This site on the ribosomal silencing factor RsfS from Helicobacter sets aromatic rings beside acidic side chains, so a binder has to cover greasy surface without stranding the neighbouring charges. The binder here is a 121-residue nanobody, numbered sequentially rather than by an antibody scheme. All structures are computer models, and all outcomes are predicted from them, not measured.

Target sequence: MQNNRQEIIHFIQQLLEDKKGENIEIFDLKDTDYFVDYVMIATAFVDKHALALLDTLKKELKQKGESFFNIDDENPDWIVADLGDIIVHIFTENQRKKFNLEEFLSKIAMQQRLES

Starting nanobody: QVQLVESGGGVVQPGRSLRLSCAASGFTSGILYMGWYRQAPGKQRELVARIRNSNSYTNYADSVKGRFTISRDNSKNTMYLQMNSLKPEDTAVYYCAALALNEEGNPEMYWGQGTQVTVSS

Structure prediction before any mutation:
């Protein structure tokens, strides 16, 4: 019965805030055509900060029995960490503005049915 | 410019196999994720399988685990879905989808036209 995904999402949010991650956004995409249920986005100050945020998430989530199924950290200005149903994006500020993922996800979350 | 073109659909008997292909073209900034969705008559479109292009990590819907395999060939920019042990419940239009960067460097979701798979006696 347990492993409330909202509890894990709030835990991740708190970890990111405690370690000075900024502009944290959470998207619930369960009823959309997106390929994961939840996306979280945070901004890091610099590459090394992004890697430190990632390390904190890995360490603390493991203690709750959660492990990332996949991590793409080859470009630390944009880290993608995948828990299966939750994907966490950690961007530097410039990369976040350039990619503009949250505008895209906001449009998806607002559209319940699209007749195109 | 940007296109996803599915092929390989058809009519088969239960227990048989089909292999779907999705050819991707016109993606200048690369593809981040690709996946297969399906939509049966009167039902919502559902994700069948997805693959992350950078490291080939895959995820599957529970209903197809052990029967379907998603793969890709980066040299041909083509994704495949090998569908084994097909059941009537697998009957649907199958869609290729991709998350990629558009020409402005922003994320966009791209869809193919769909290919029909019919499993019936």
């Amino acid at each position: 019965m347990q492993n409330n995904r909202q509890e894990i999402i709030h835990f991740i949010q708190q970890l990111l805030e405690d370690k000075k991650g900024e502009n944290i956004e959470i998207f619930d995409l369960k009823d959309t055509d997106y390929f994961v249920d939840y996306v979280m986005i945070a901004t890091a100050f610099v590459d090394k900060h992004a890697l430190a945020l990632l390390d904190t998430l890995k360490k603390e989530l493991k203690q709750k029995g959660e492990s990332f199924f996949n991590i793409d950290d080859e470009n630390p200005d944009w880290i993608v960490a995948d828990l299966g149903d939750i994907i966490v994006h950690i961007f530097t500020e410039n990369q976040r503005k350039k990619f503009n993922l949250e505008e895209f996800l906001s449009k998806i979350a607002m559209q319940q049915r699209l007749e195109s | 410019q940007v296109q996803l073109v599915e092929s390989g659909g058809g009519v088969v008997q239960p227990g048989r196999s089909l292999r779907l292909s999705c050819a991707a073209s016109g993606f200048t900034s690369g593809i981040l994720y690709m996946g297969w969705y399906r939509q049966a008559p009167g039902k919502q479109r559902e994700l069948v399988a997805r693959i992350r292009n950078s490291n080939s990590y895959t995820n599957y819907a529970d209903s197809v685990k052990g029967r379907f395999t998603i793969s890709r060939d980066n040299s041909k920019n083509t994704m495949y879905l090998q569908m084994n042990s097909l059941k009537p419940e697998d009957t649907a239009v199958y869609y290729c989808a991709a998350l990629a960067l558009n020409e402005e460097g922003n994320p966009e979701m791209y869809w193919g036209q769909g290919t029909q798979v019919t499993v019936s006696s």

The starting nanobody gathers side chains from all three CDRs and its framework around Phe35, in a target loop. CDR2 faces the target's Asp72 and Asp82, while CDR3 reaches the helical surface bearing Phe99 and Phe104. This is the first lead, and each design is built on the current lead and ranked against it.

The first design, p.Arg50Lys, changes a CDR2 arginine that lies against target Phe35, pairs with Asp82 and hydrogen-bonds to the Gly84 backbone. The replacement is predicted to be strongly unfavorable for binding. No reliable pose emerges. Since lysine keeps the charge, arginine's flat, hydrogen-bonding guanidinium group probably matters.

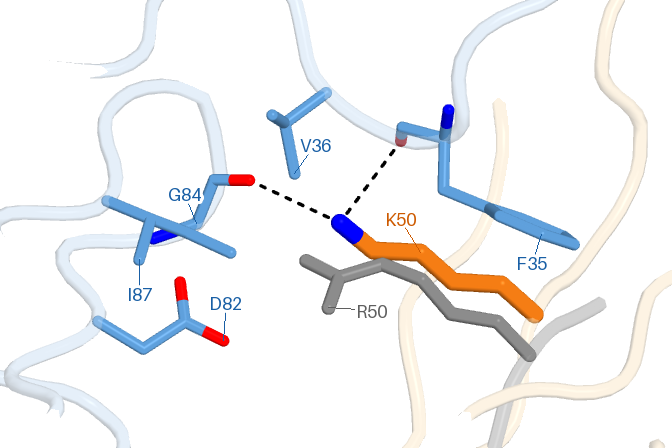
The p.Arg50Lys site near target Phe35, Asp82 and Gly84, with the old side chain gray, the new one orange and target residues blue. Throughout, dashed lines are the polar contacts of just the one model drawn; the discussion ignores those that don't recur across predictions.

In CDR1, p.Tyr33Leu replaces a ring that rests on target Phe35. The modelled interaction loses much of its strength against the current lead. The variant cannot be placed with confidence; leucine's forked shape may fit poorly here despite being hydrophobic.

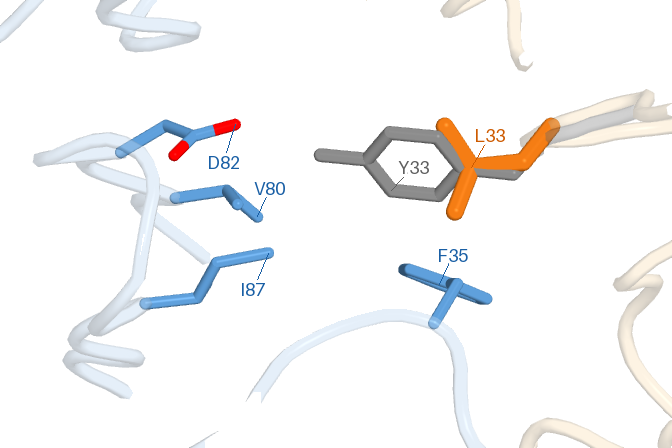
The p.Tyr33Leu variant laid onto the earlier pose, beside target Phe35, Val80 and Ile87.

With p.Ser54Asn, the change falls on a CDR2 serine hydrogen-bonded to target Asp72. The prediction is a binder likely looser than the current lead. Its contacts are uncertain, but the longer amide may not reproduce the hydroxyl's geometry.

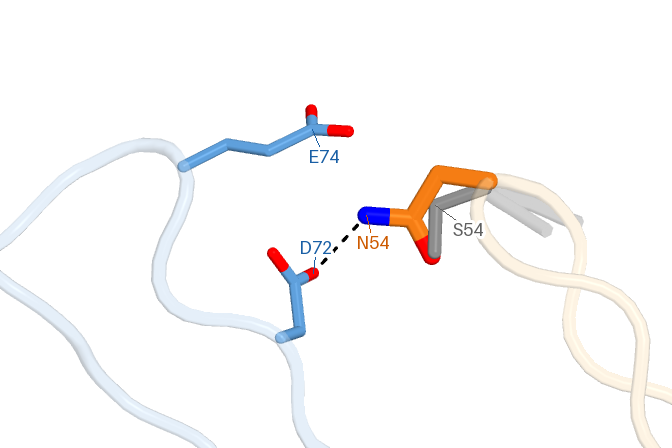
The p.Ser54Asn site with target Asp72 and Glu74.

The pair p.Arg52Asn/p.Leu99Ile alters an arginine that touches target Val80 and forms a salt bridge with Asp72, and a leucine set among target Tyr34, Phe35 and Phe104. It is computed to be highly unfavorable for binding. No dependable pose results, and either the lost charge or the shifted branch point could be responsible.

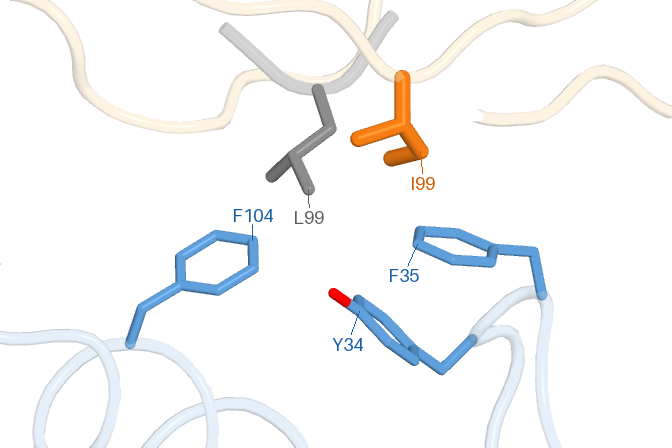
The p.Leu99Ile replacement among target Tyr34, Phe35 and Phe104.

In CDR3, p.Met109Leu replaces a methionine lying across target Phe35 and Phe104. The predicted interaction loses strength against the current lead. The pose is unresolved, though a flexible, unbranched chain plausibly settles against these rings more easily.

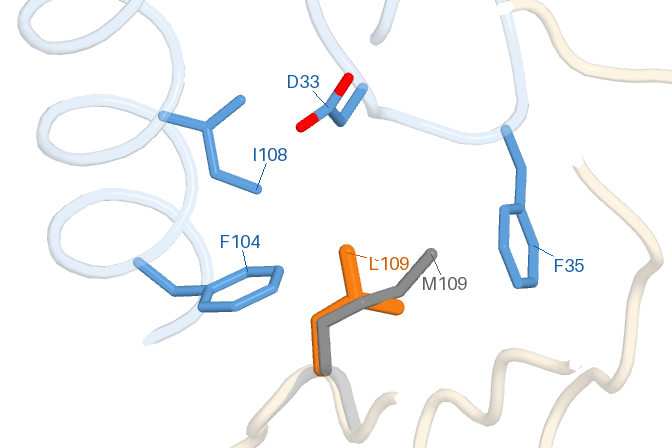
The p.Met109Leu site with target Asp33, Phe35 and Phe104.

The design p.Leu101Trp/p.Pro107Thr changes a leucine touching target Phe99 and a proline touching target Phe99, Asn100, Leu101 and Phe104. This binder is expected to be looser than the current lead. Without a trustworthy pose, the effects of tryptophan's bulk and threonine's polarity cannot be separated.

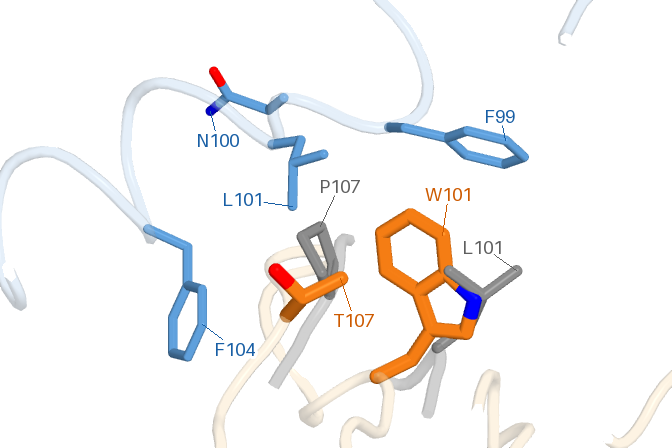
The p.Leu101Trp/p.Pro107Thr replacements near target Phe99, Leu101 and Phe104.

Two tyrosines change in p.Tyr33Ile/p.Tyr57Ile, the first resting on target Phe35 and the second on target Phe69 and Asn70. The combination is predicted to be very unfavorable for binding. Its placement is unclear. The result echoes leucine at binder position 33, although losing the ring at 57 may also contribute.

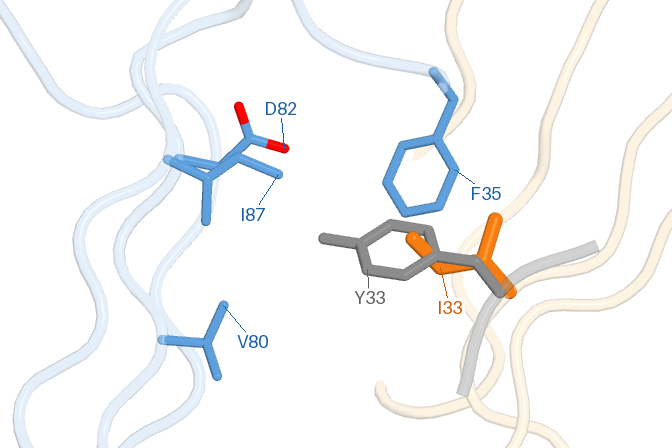
The p.Tyr33Ile replacement laid onto the earlier pose, near target Phe35, Val80 and Ile87.

In p.Asn106Tyr/p.Met109Tyr, rings replace an asparagine that grazes target Lys98, Phe99 and Asn100 and the methionine on target Phe35 and Phe104. The computed interaction is far weaker than the current lead's. No convincing pose is found; crowding by either ring is a possible cause.

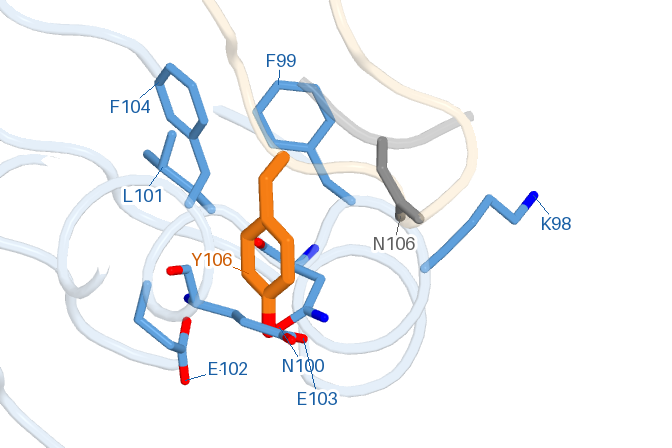
The p.Asn106Tyr replacement laid onto the earlier pose, along target Lys98 to Phe104.

The single replacement p.Pro107Phe returns to the proline against target Phe99, Asn100, Leu101 and Phe104. The prediction is a binder likely far tighter than the current lead, and it is carried forward. Phe107 contacts target Trp78, Phe99, Leu101 and Phe104, while binder Leu32 leaves Phe99. The ring probably fills a hydrophobic patch that proline covers only partly.

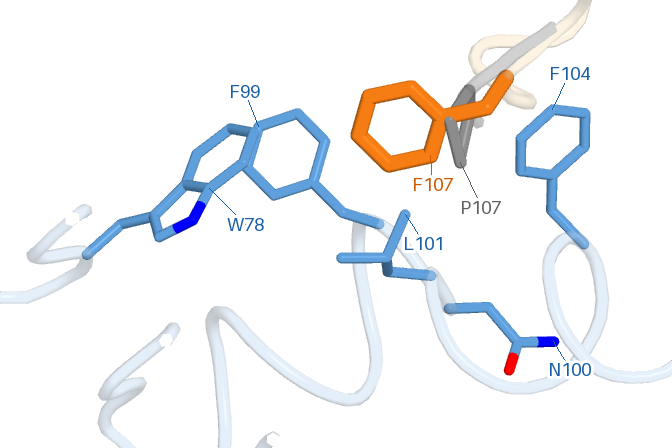
The p.Pro107Phe site with target Trp78, Phe99, Leu101 and Phe104.

Next, p.Tyr33Ala/p.Gly105His changes the tyrosine on target Phe35 and a CDR3 glycine with no consistent contact. The pair is predicted to be favorable for binding, and both join Phe107 in the current lead. Ala33 still touches target Phe35, and His105 lies against target Lys98 and Phe99.

The pose also shifts. Binder Arg50 trades a backbone hydrogen bond at target Phe35 for one at Tyr34 and gains a salt bridge with Asp37, while binder Arg52 takes up the Phe35 backbone. Binder Leu32 and Leu47 leave target Trp78 and Phe35, respectively. The small alanine may let the arginines settle onto the target loop, or histidine's added contact may drive the gain; neither is tested alone.

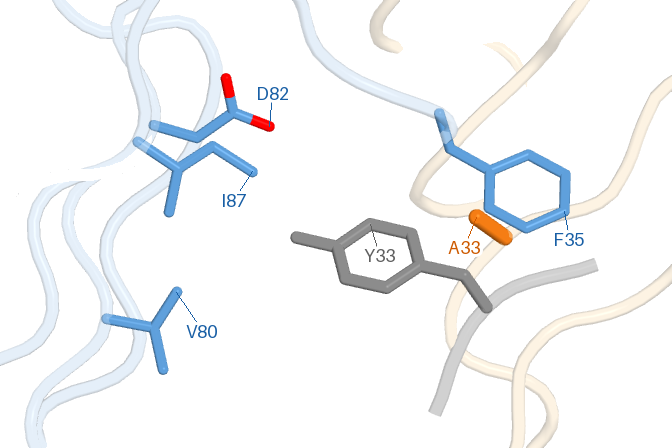
The p.Tyr33Ala site with target Phe35, Val80, Asp82 and Ile87.

The design p.Ser56Gly/p.Leu99Phe alters a serine with no regular target partner and the leucine among target Tyr34, Phe35 and Phe104. The modelled interaction loses a great deal of strength against the current lead. The geometry is uncertain: phenylalanine may overfill the space, or glycine may make CDR2 too mobile.

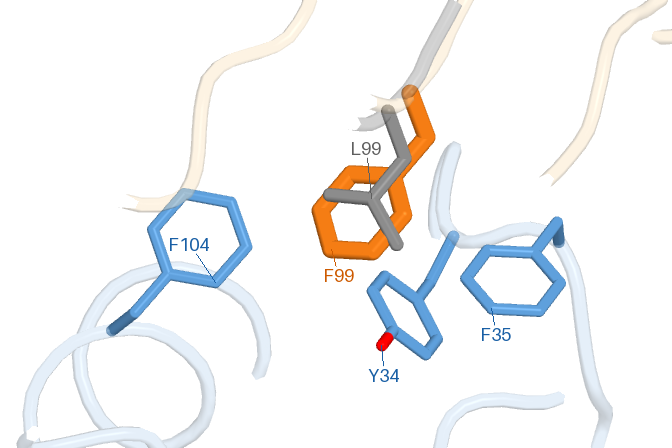
The p.Leu99Phe replacement among target Tyr34, Phe35 and Phe104.

The reversion p.Phe107Pro removes the ring contacting target Trp78, Phe99, Leu101 and Phe104. This binder is expected to be far looser than the current lead. It has no reliable pose, which suggests that the ring remains important with Ala33 and His105 in place.

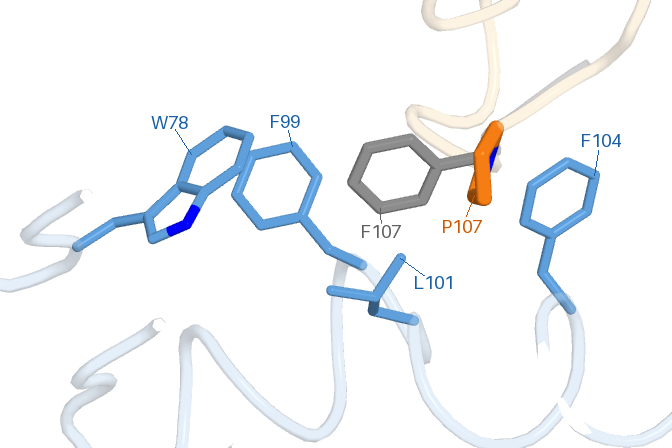
The p.Phe107Pro variant laid onto the earlier pose, with target Trp78, Phe99 and Phe104.

In p.Met34Ile/p.Arg52Tyr, the methionine only brushes target Phe35, whereas the arginine now hydrogen-bonds to the target's Phe35 and Gly84 backbones, touches Val36 and Ile87, and pairs with Asp82. The combination is computed to be strongly unfavorable for binding. Ile34 remains marginal, while Tyr52 hydrogen-bonds to target Tyr34 and His89 and lies against Val80, Ile87 and His89. Binder Arg50 leaves target Tyr34 and Asp37 for Asp82. The new contacts apparently do not make up for the disrupted arginine network, though Ile34 may share the cost.

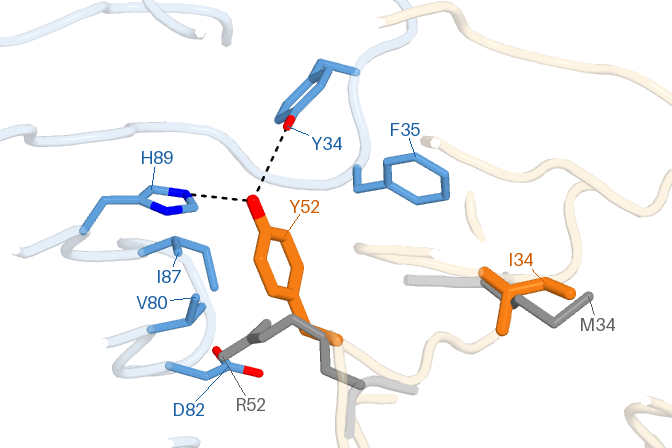
The p.Met34Ile/p.Arg52Tyr sites near target Tyr34, Phe35 and His89, with the old binder laid onto the new pose.

The pair p.Leu101Asn/p.His105Phe changes a leucine on target Trp78 and Phe99 and the histidine on target Lys98 and Phe99. The predicted interaction is weaker than the current lead's. Phe105 keeps histidine's partners, but Asn101 scarcely reaches the two rings, so lost hydrophobic cover at binder position 101 is the likelier cause.

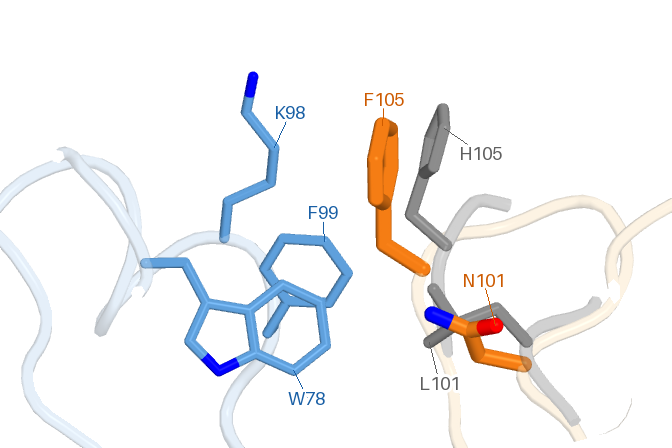
The p.Leu101Asn/p.His105Phe replacements with target Trp78, Lys98 and Phe99.

In CDR2, p.Arg52Phe/p.Tyr57Phe replaces the arginine paired with target Asp82 and a tyrosine now resting on target Phe69 and Gly84. The prediction is a binder likely looser than the current lead. In a shifted pose, Phe52 touches target Ile87, Phe57 moves to target Asn70, Ile71, Asp72 and Asp82, and binder Arg50 again switches to Asp82. The loss of Arg52's polar bonds probably contributes.

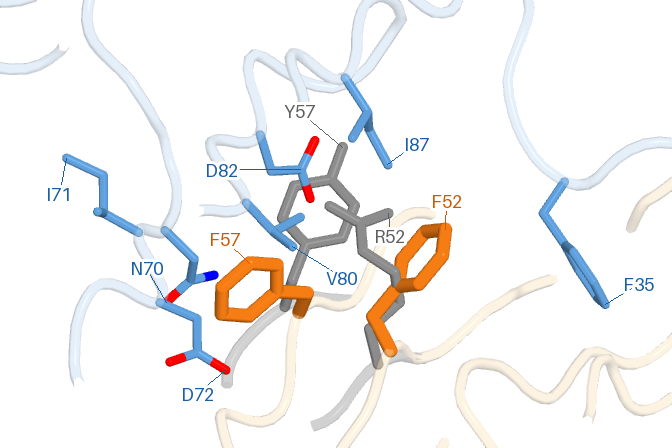
The p.Arg52Phe/p.Tyr57Phe sites near target Asn70, Asp82 and Ile87, with the old binder laid onto the new pose.

With p.Leu99Asp, an acid replaces the leucine among target Tyr34, Phe35 and Phe104. The replacement is predicted to be highly unfavorable for binding. No firm pose emerges; stripping water from a carboxylate to bury it among aromatic rings is probably too costly.

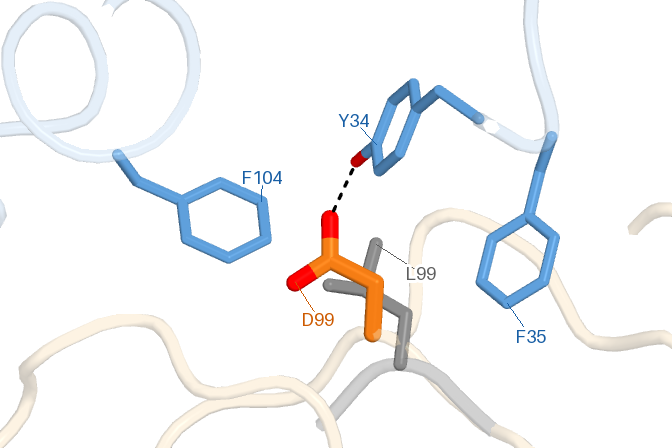
The p.Leu99Asp site with target Tyr34, Phe35 and Phe104.

The design p.Arg50Tyr/p.Asn106Asp changes the arginine that engages the target's Tyr34 backbone, Phe35 and Asp37, and an asparagine skimming target Lys98 and Phe99. The computed interaction loses strength against the current lead. Tyr50 rests on target Phe35 and hydrogen-bonds to its backbone, Asp106 makes no lasting contact, and binder Met109 and Trp111 leave target Asp33. The missing salt bridge is a plausible cause, though the added negative charge may also count.

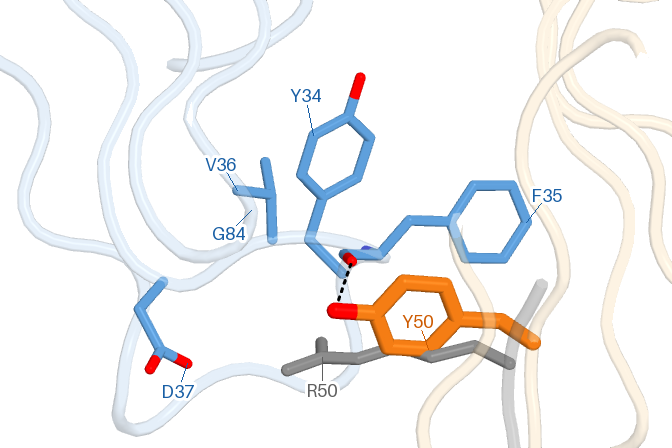
The p.Arg50Tyr replacement with target Tyr34, Phe35 and Asp37.

In CDR1, p.Gly35Leu adds a side chain where glycine only just meets target Phe35. This binder is expected to be far looser than the current lead. Its pose is undetermined, but leucine may occupy room that the target ring needs.

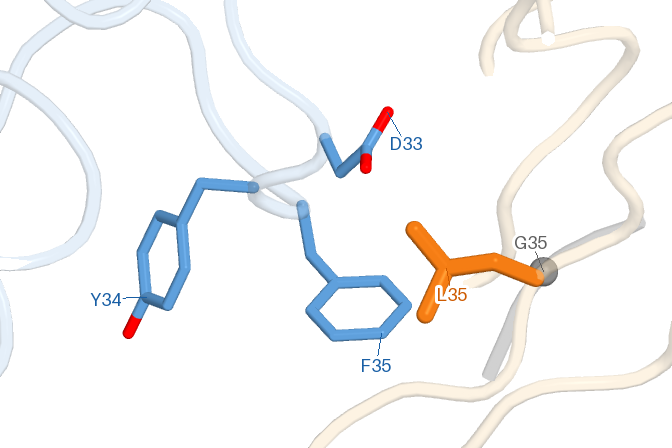
The p.Gly35Leu variant laid onto the earlier pose, beside target Asp33, Tyr34 and Phe35.

The pair p.Arg52Phe/p.Ser56Ile alters the arginine bonded to target Asp82 and the Phe35 and Gly84 backbones, plus the serine without a regular partner. It is predicted to be strongly unfavorable for binding. The pose shifts, Phe52 touches target Val80 and Ile87, and Ile56 stays unengaged. Binder Arg50 once more leaves target Tyr34 and Asp37 for Asp82. That switch accompanies every aromatic replacement of Arg52, suggesting that the two arginines work as a unit.

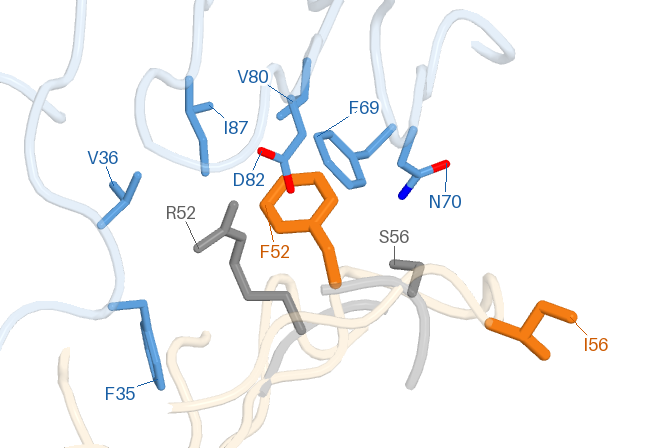
The p.Arg52Phe/p.Ser56Ile replacements with target Phe35, Val80, Asp82 and Ile87.

The best design of the series is p.Tyr33Ala/p.Gly105His/p.Pro107Phe. It is predicted to bind far better than the start, with moderate confidence in the modelled interface.

Its sequence: QVQLVESGGGVVQPGRSLRLSCAASGFTSGILAMGWYRQAPGKQRELVARIRNSNSYTNYADSVKGRFTISRDNSKNTMYLQMNSLKPEDTAVYYCAALALNEEHNFEMYWGQGTQVTVSS

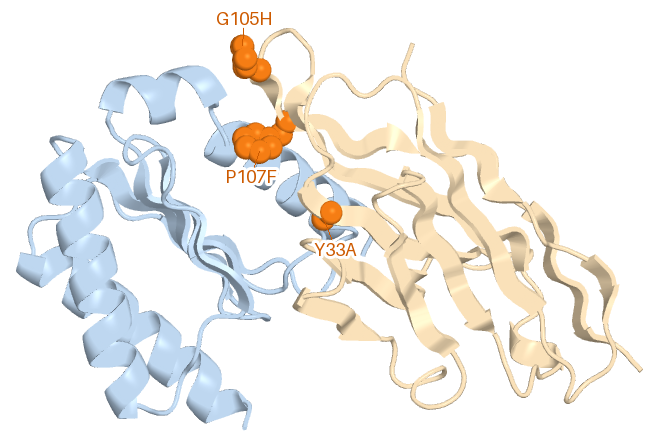
The whole complex, with the target pale blue, the binder pale orange and the p.Tyr33Ala/p.Gly105His/p.Pro107Phe side chains as orange spheres.

The predictions favor hydrophobic cover for the target's rings, bordered by arginines for its acids and exposed backbone. The clearest preference is phenylalanine at binder position 107, against target Trp78, Phe99, Leu101 and Phe104, supported by single replacements in both directions. Binder Leu101 and His105 extend that cover. Around target Phe35, the favored binder residues are leucine at 99, flexible methionine at 109, glycine at 35 and alanine at 33, the last supported only together with His105.

On the polar side, the models favor binder Arg50 and Arg52 reaching target Asp37, Asp82 and the nearby backbone, with binder Tyr57 resting on target Phe69. Framework Tyr37, Arg45 and Trp111 engage target Asp33, but their importance is untested. Single replacements in the binder argue against lysine at 50, asparagine at 54, an acid at 99, proline at 107, and leucine at 33, 35 or 109. Paired replacements argue, less directly, against giving up Arg52 or reshaping the leucines at 99 and 101.